The target was a GIY-YIG domain-containing protein from Flavobacteriales, possibly a single domain of a longer chain; GIY-YIG domains are best known from DNA-cutting nucleases.

Target sequence: MNNRGSIELGIFDLQITNNQILEIRNSADSVLIPKFKYPFSGSQFKIYLLTDHENVLYIGTTKNSIKNRLRYGLLASGKNGYHGYKWKSQPTIKLHVWCFEGLDKEKIENIEAEFVYLIRKETGKWPIYQNEIHFNNLFDNQGEEIAESLYKQIQYI

Starting design, an 84-residue minibinder: SRRNKRAARRIAEVIKKYAPGVSEDRAEMYREFLEQKLENGLTAREAAQIAIAILKSSGAYARLSEEQIKEMEEDFEEVIKKFG

Predicted starting complex, target first:
């Protein structure tokens, strides 16, 4: 994880009721927190991973605070063609968020694509609710190396 | 189904045509992903739209001429017309 950029990982356990996040816990110590803190509340590029106890459910990217990104997905009604997250009926979800510094959008999307590929390759399953993948044809091994480091950090519920 | 396998193969062939640096392993991964989505109820149009979004986000459009982009989109429309 040591290149010109830095990557900060947060792992959280979410309780979801009525399409809203009821509780957020720091996964390491199970301590209830009232909200996400910086950098997860910030505008850095983020890759996020949603899991249940056995499966990768979804991988996405955002520059929004992770709260706003998840809220948008949970509250979507389909009015503008966006139906929200298919996992939103799940009561307990583990969230990994990697916040990136020093990488542009193209590189983050390359890492996401390599990460989705690596999930399928290593687990035998695509993320259950994944509807899109980015196509990496840039011939750059850095994205693969970073995605491998993200994969090694995954914790399941 | 055989129909979904054929649609996924045709869409992946269009991806390979317009992103020739993609390895065979990557192309097979995209074919498998698209077949899974078709088996789960996506239409050929929705699958082609996924492929177009992948190509746009990968930077392939920056490498293609305006003529090649038009040809690629026509190739996807041909698949959509055939597999609906």

All structures and all outcomes below were computed with a structure prediction model; no binding was measured in an assay.

In the starting model, the binder's second helix supplied most of the interface. Its Arg26 formed salt bridges with target Glu114 and Glu144 and lay against target Tyr117. Met29 packed against target Tyr117 and Trp126, and Glu32 paired with target Arg120. Tyr30 and Phe33 covered a target loop around Ile133, while Lys37 hydrogen-bonded to the backbone of target Gln130. Target Phe135 was the other focus, contacted by Ala19 and Val22 in the loop before that helix, by Tyr30, and by Ile54 and Ser58 on the third helix.

## Mutant 1: Phe33Tyr

Phe33, on the binder's second helix, packed against target Trp126, Gln130, Asn131, Glu132 and Ile133. The mutation kept the aromatic ring and added a hydroxyl.

Predicted binding with Phe33Tyr worsened, and Phe33 was retained. The model did not settle on a confident placement for the mutant, so no contacts could be assigned to Tyr33. A plausible reason is that the added polar group was poorly accommodated where a plain ring had been packed.

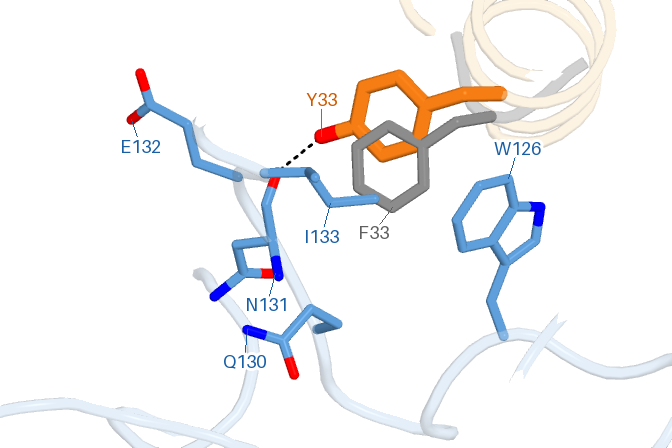
Close-up of Phe33Tyr with target Trp126, Gln130, Asn131, Glu132 and Ile133; the old side chain is gray, the new one orange and the target's residues blue. Throughout, dashed lines are the polar contacts of just the one model drawn; the text counts only contacts that most of the models share.

## Mutant 2: Leu55Phe

Leu55, on the third helix, made no lasting contact with the target in the working design. The mutation replaced it with a larger, aromatic side chain.

The Leu55Phe mutant was scored; the predicted verdict was inconsequential, and Leu55 stayed. The model gave no dependable pose for Phe55. The small effect probably reflects a position that had contributed little to the interface.

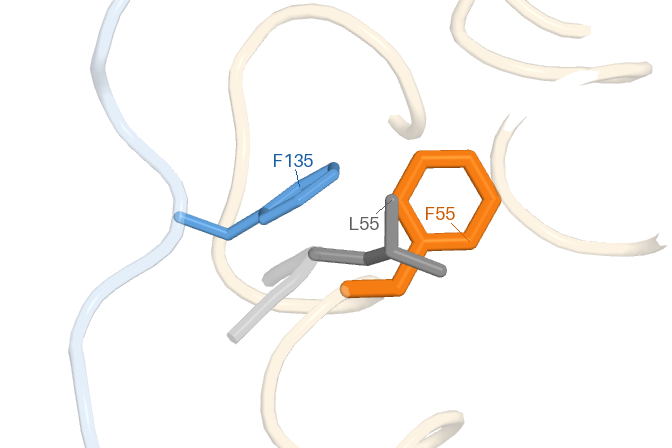
Close-up of Leu55Phe with target Phe135.

## Mutant 3: Met29Val

Met29, on the second helix, lay against target Tyr117 and Trp126. The mutation substituted a shorter, branched side chain.

Per the model, Met29Val probably lowered affinity for the target, and the working design was unchanged. The complex was not placed confidently, so the loss cannot be traced to particular contacts. Valine's shorter reach toward the two aromatic residues is one possible cause.

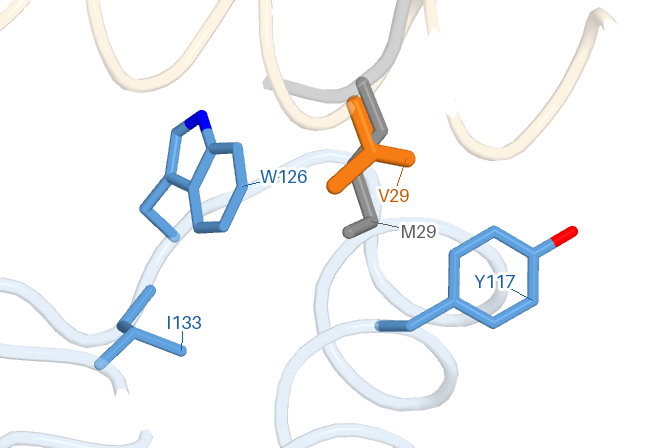
Close-up of Met29Val with target Tyr117, Trp126 and Ile133.

## Mutant 4: Glu32Asp

Glu32, on the second helix, formed a salt bridge with target Arg120. The mutation preserved the negative charge on a side chain one carbon shorter.

Glu32Asp was flagged as probably tighter than the working design, and Asp32 was carried forward. In the model, Asp32 kept the salt bridge and gained a hydrogen bond to target Trp126, although binder Arg26 lost its salt bridge with target Glu144. The retained charge and the added polar contact may together account for the predicted gain.

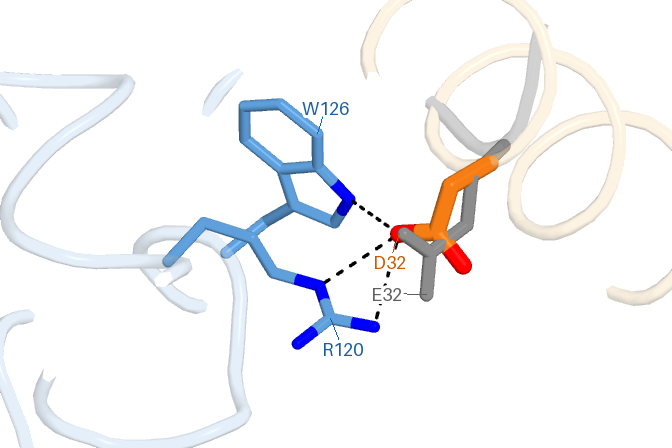
Close-up of Glu32Asp with target Arg120 and Trp126.

## Mutant 5: Ile54Val

Ile54, on the third helix, packed against target Ile133 and Phe135. The mutation trimmed this greasy side chain slightly, with Asp32 in place.

The takeaway for Ile54Val was that predicted binding improved, and Val54 joined the working design. Val54 packed against target Glu132, His134 and Phe135. Elsewhere, binder Ile15 reached Phe135 and Arg26 regained its salt bridge with Glu144, but Gln36, Ser57 and Ser58 each lost a contact. The smaller side chain may have allowed a better overall fit, though this mixture of gains and losses does not prove it.

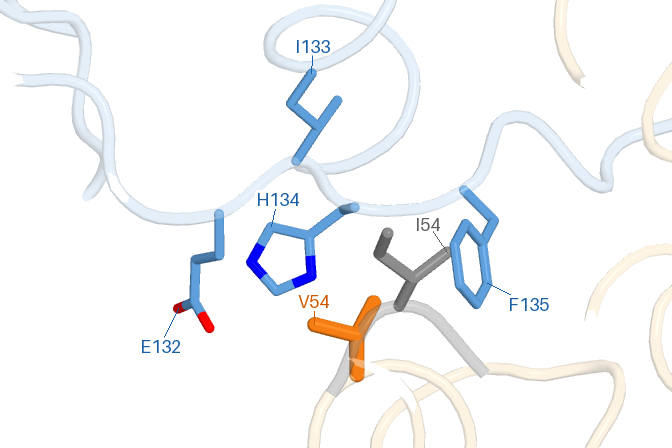
Close-up of Ile54Val with target Glu132, Ile133, His134 and Phe135, the old binder laid onto the new pose.

## Mutant 6: Met29Phe

In the updated working design, Met29 touched target Tyr117, Arg120, Lys121 and Trp126. The mutation exchanged its flexible chain for a rigid aromatic ring.

The Met29Phe change hurt predicted binding by a wide margin, and Met29 was kept. No confident pose emerged for Phe29, so its contacts offer no explanation. The stiffer ring may have been harder to fit among these residues than methionine.

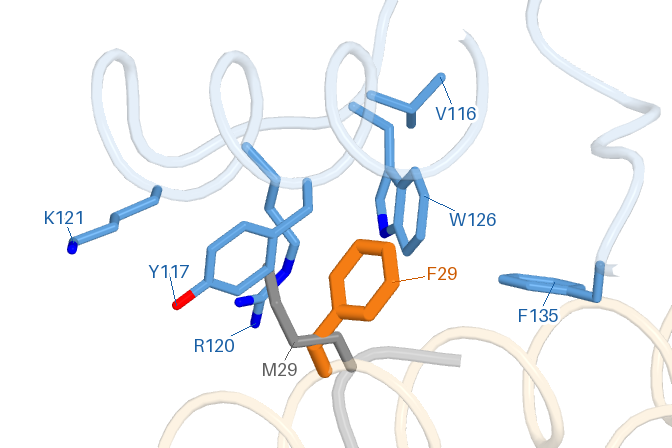
Close-up of Met29Phe with target Val116, Tyr117, Arg120, Lys121, Trp126 and Phe135.

## Mutant 7: Arg63Asn

Arg63, in a binder loop, made only marginal contact with target Glu106 and Asn137. The mutation removed its positive charge and shortened the side chain.

Predicted binding with Arg63Asn worsened sharply, and Arg63 stayed. Asn63 had no lasting target contact. Arg26 again lost its salt bridge with Glu144, Tyr30 its packing on Ile133, and Val54 its contact with Glu132; new contacts from Ala19 to Phe139 and from Gln36 to Trp126 did not offset the predicted loss. Removing a positive charge near Glu106 may have contributed, but such slight original contacts do not fully explain so large an effect.

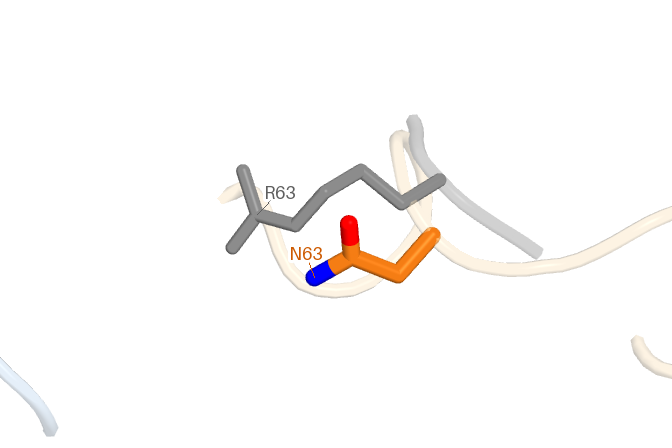
Close-up of Arg63Asn, the old binder laid onto the new pose, with no target residue close enough to be drawn.

## Mutant 8: Phe33Leu

Phe33 still packed against target Trp126, Gln130, Asn131, Glu132 and Ile133. The mutation kept the position hydrophobic but removed the aromatic ring.

The Phe33Leu mutant was scored; the predicted verdict was strongly detrimental, and Phe33 remained. Leu33 touched only Trp126 and Ile133, while Lys37 now hydrogen-bonded to the backbone of target Ile128. The smaller, non-aromatic side chain probably covered too little of the loop.

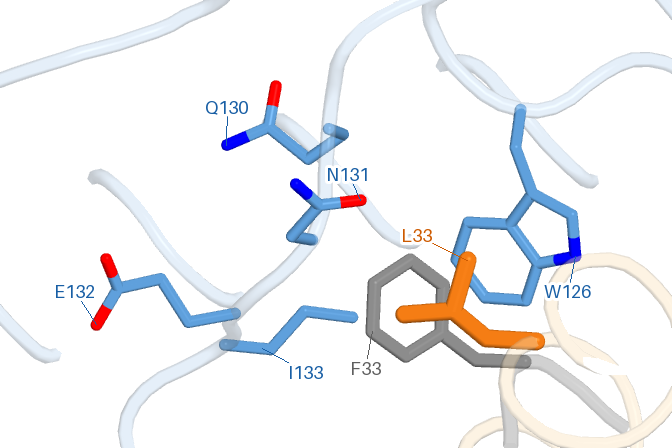
Close-up of Phe33Leu with target Trp126, Gln130, Asn131, Glu132 and Ile133.

## Mutant 9: Phe33Tyr, again

The tyrosine mutation was repeated now that Asp32 and Val54 were present. Phe33 had the same five target neighbors as before.

Per the model, Phe33Tyr probably lowered affinity for the target, this time by a large amount, and Phe33 was kept. Once more the mutant lacked a confident pose. The result is consistent with a poorly tolerated hydroxyl, but no modelled contact demonstrates it.

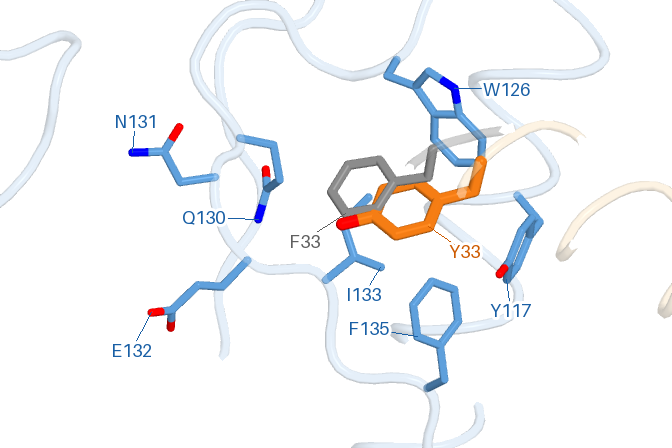
Close-up of Phe33Tyr in the updated design with target Tyr117, Trp126, Gln130, Asn131, Glu132, Ile133 and Phe135.

## Mutant 10: Arg26Pro

Arg26, on the second helix, formed salt bridges with target Glu114 and Glu144 and packed against Tyr117, despite lying near the like-charged Lys121. The mutation introduced an uncharged residue that fits poorly within helices.

Arg26Pro was flagged as probably much looser than the working design, and Arg26 stayed. The model could not place the mutant confidently. Lost charge pairing and a disturbed helix are both likely contributors, and this single mutation cannot separate them.

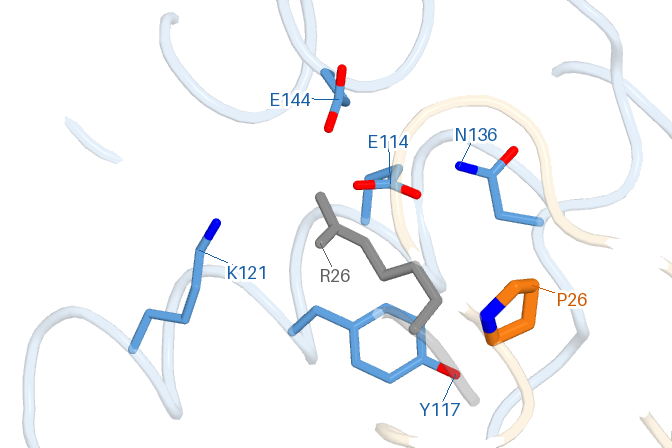
Close-up of Arg26Pro, laid onto the earlier design's pose, with target Glu114, Tyr117, Lys121, Asn136 and Glu144.

## Mutant 11: Asp32Glu

Asp32 formed a salt bridge with target Arg120 and both hydrogen-bonded to and packed against Trp126. The mutation restored the longer acid of the starting design, now alongside Val54.

The takeaway for Asp32Glu was that predicted binding improved, and Glu32 returned to the working design. Glu32 made the same kinds of contact as Asp32, and binder Ile50 gained packing on target Glu132. The contacts at position 32 therefore do not explain the gain; the preferred acid length may depend on the surrounding sequence.

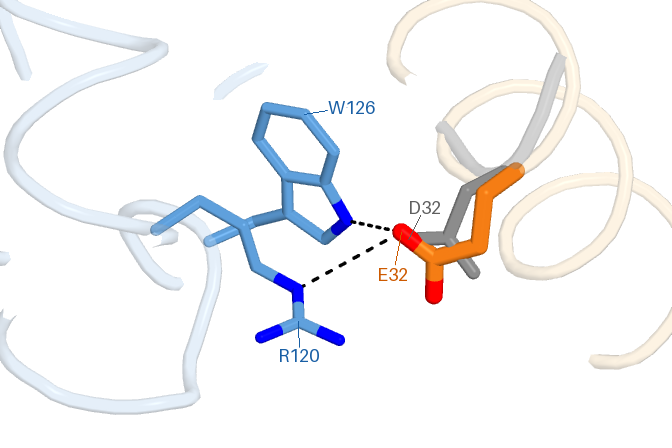
Close-up of Asp32Glu with target Arg120 and Trp126.

## Mutant 12: Gly21Tyr

Gly21, in the loop before the second helix, had no side chain to offer, but its backbone hydrogen-bonded to target Asn137. The mutation added a large aromatic group.

The Gly21Tyr change helped predicted binding, and Tyr21 was carried forward. Tyr21 packed against target Phe135, Asn137 and Phe139. Arg26 also reached Phe135 and the backbone of Ser58 hydrogen-bonded to Asn137, while Phe33 lost Gln130 and Leu55 lost Phe135. The likely benefit was new aromatic surface beside two target phenylalanines.

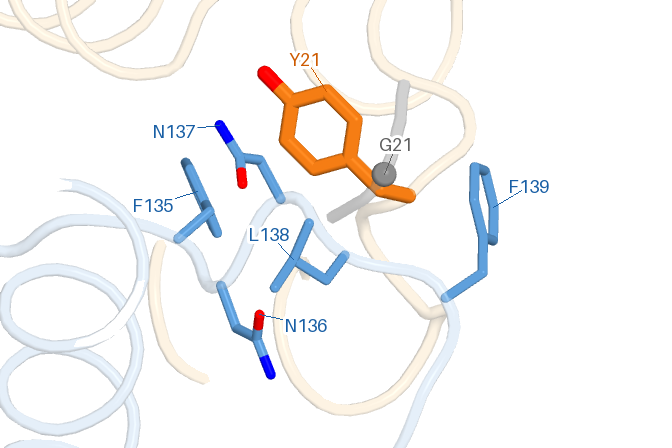
Close-up of Gly21Tyr with target Phe135, Asn136, Asn137, Leu138 and Phe139.

## Mutant 13: Met29Phe, again

Met29 still contacted target Tyr117, Arg120, Lys121 and Trp126. The phenylalanine mutation was repeated with Tyr21 and Glu32 present.

Predicted binding with Met29Phe worsened, and Met29 remained. This time Phe29 was placed, touching Val116, Tyr117, Arg120, Trp126 and Ile133, but the whole pose shifted. Lys37 gained a salt bridge with Glu132, whereas Tyr21 lost Phe135 and Asn137. The bulkier ring may have been accommodated only at the expense of contacts elsewhere.

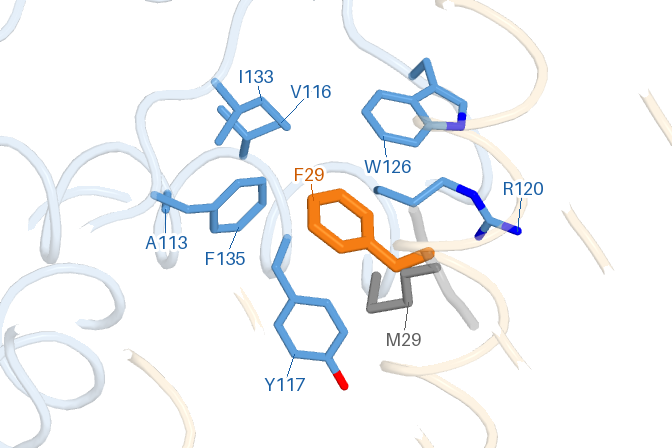
Close-up of Met29Phe in the later design with target Ala113, Val116, Tyr117, Arg120, Trp126, Ile133 and Phe135.

## Mutant 14: Tyr30Arg

Tyr30, on the second helix, packed against target Ile133 and Phe135. The mutation replaced its aromatic ring with a long, positively charged chain.

The Tyr30Arg mutant was scored; the predicted verdict was detrimental, and Tyr30 was kept. Arg30 hydrogen-bonded to the backbone of target His134 and still touched Phe135, but lost Ile133. Tyr21, Val22 and Arg26 also lost Phe135. A charged side chain was probably a poor substitute for an aromatic one against this greasy surface.

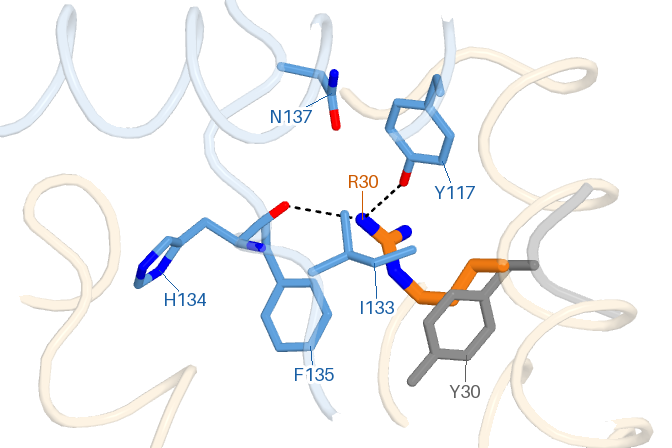
Close-up of Tyr30Arg with target Tyr117, Ile133, His134, Phe135 and Asn137.

## Mutant 15: Tyr30Glu

The same tyrosine, packed on target Ile133 and Phe135, was next exchanged for a negatively charged side chain.

Per the model, Tyr30Glu probably lowered affinity for the target by a large amount, and Tyr30 stayed. Glu30 kept only Phe135; Tyr21 and Arg26 lost that residue, and Ser58 lost its backbone hydrogen bond to Asn137. As with arginine, placing charge against a hydrophobic patch is the likely problem.

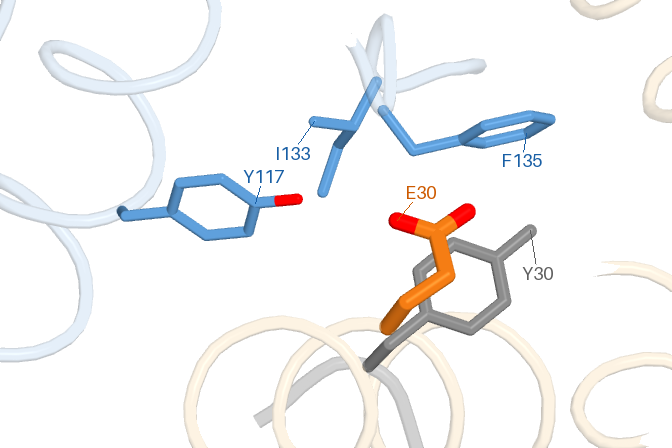
Close-up of Tyr30Glu with target Tyr117, Ile133 and Phe135.

## Mutant 16: Val22Leu

Val22, in the loop beside Tyr21, packed against target Phe135. The mutation supplied a slightly larger hydrophobic side chain.

Val22Leu was flagged as probably looser than the working design, and Val22 was retained. Leu22 made no lasting target contact, and Tyr21 and Arg26 also lost Phe135, although Leu55 gained it. The extra bulk may have fitted badly in this crowded spot.

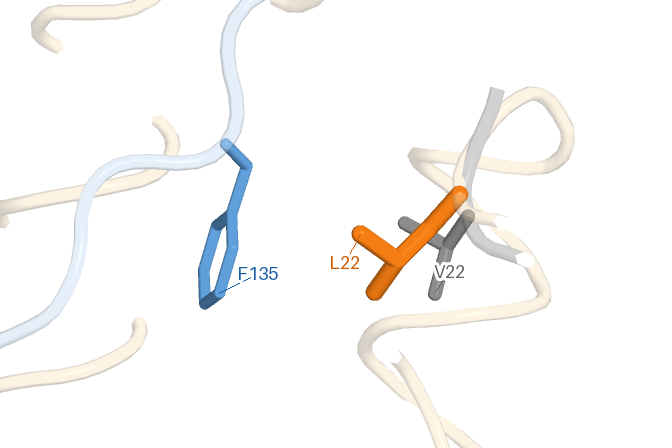
Close-up of Val22Leu with target Phe135.

## Mutant 17: Glu32Asp, again

Glu32 formed a salt bridge with target Arg120 and hydrogen-bonded to and packed against Trp126. The shorter acid was tried once more, now with Val54 and Tyr21 present.

The takeaway for Glu32Asp was that predicted binding deteriorated markedly, and Glu32 stayed. Asp32 kept the salt bridge and hydrogen bond but lost its packing on Trp126; Tyr21 and Arg26 lost Phe135. The shorter side chain may have covered Trp126 less well in this setting.

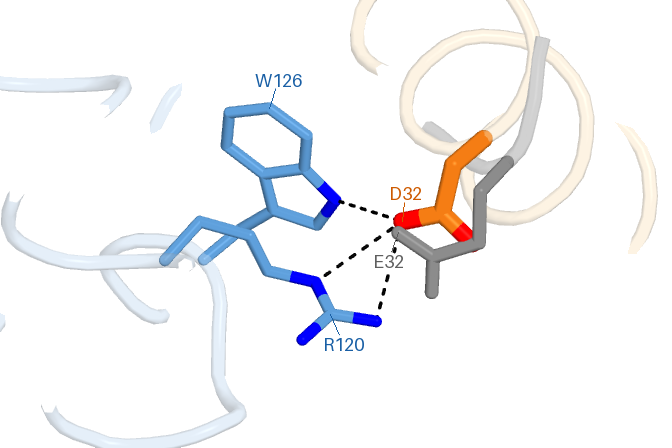
Close-up of Glu32Asp in the later design with target Arg120 and Trp126.

## Final design and what the target favored

The best design overall carried Gly21Tyr and Ile54Val relative to the start and was predicted to bind far better.

Final design: SRRNKRAARRIAEVIKKYAPYVSEDRAEMYREFLEQKLENGLTAREAAQIAIAVLKSSGAYARLSEEQIKEMEEDFEEVIKKFG

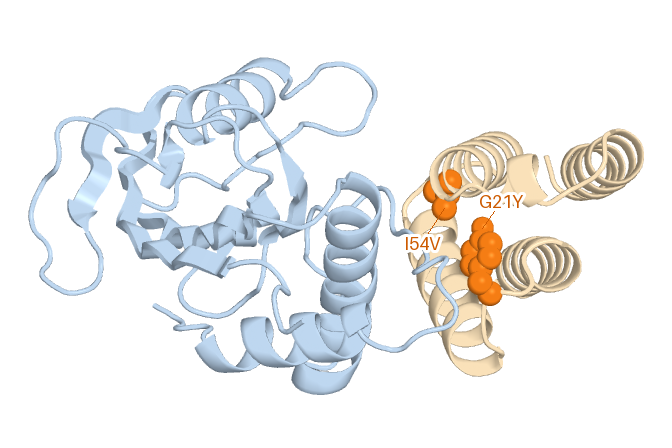
The whole final complex, with the target pale blue, the binder pale orange and the side chains that differ from the start shown as orange spheres.

The predictions favor a binder whose second helix combines charge with hydrophobic packing. At position 26, arginine suits target Glu114 and Glu144; proline should be avoided. At 32, an acid suits Arg120, with glutamate preferred in the final setting, although aspartate was predicted to be better in the starting one. At 29, methionine was favored over valine and phenylalanine.

Position 33 calls for phenylalanine: both tyrosine and leucine were predicted to be worse. Position 30 favors tyrosine over either charged replacement tested, against Ile133 and Phe135. Around Phe135, the predictions favor tyrosine at 21, valine rather than leucine at 22, and valine rather than isoleucine at 54. Arginine at 63 also appears worth keeping, though its slight contacts leave the reason uncertain.

In short, this target appears to want aromatic and compact hydrophobic side chains over its exposed loop, with opposite charges facing its charged helices. The predictions advise against placing charge on the greasy patch, and against assuming that a close substitute will behave identically once neighboring residues have changed.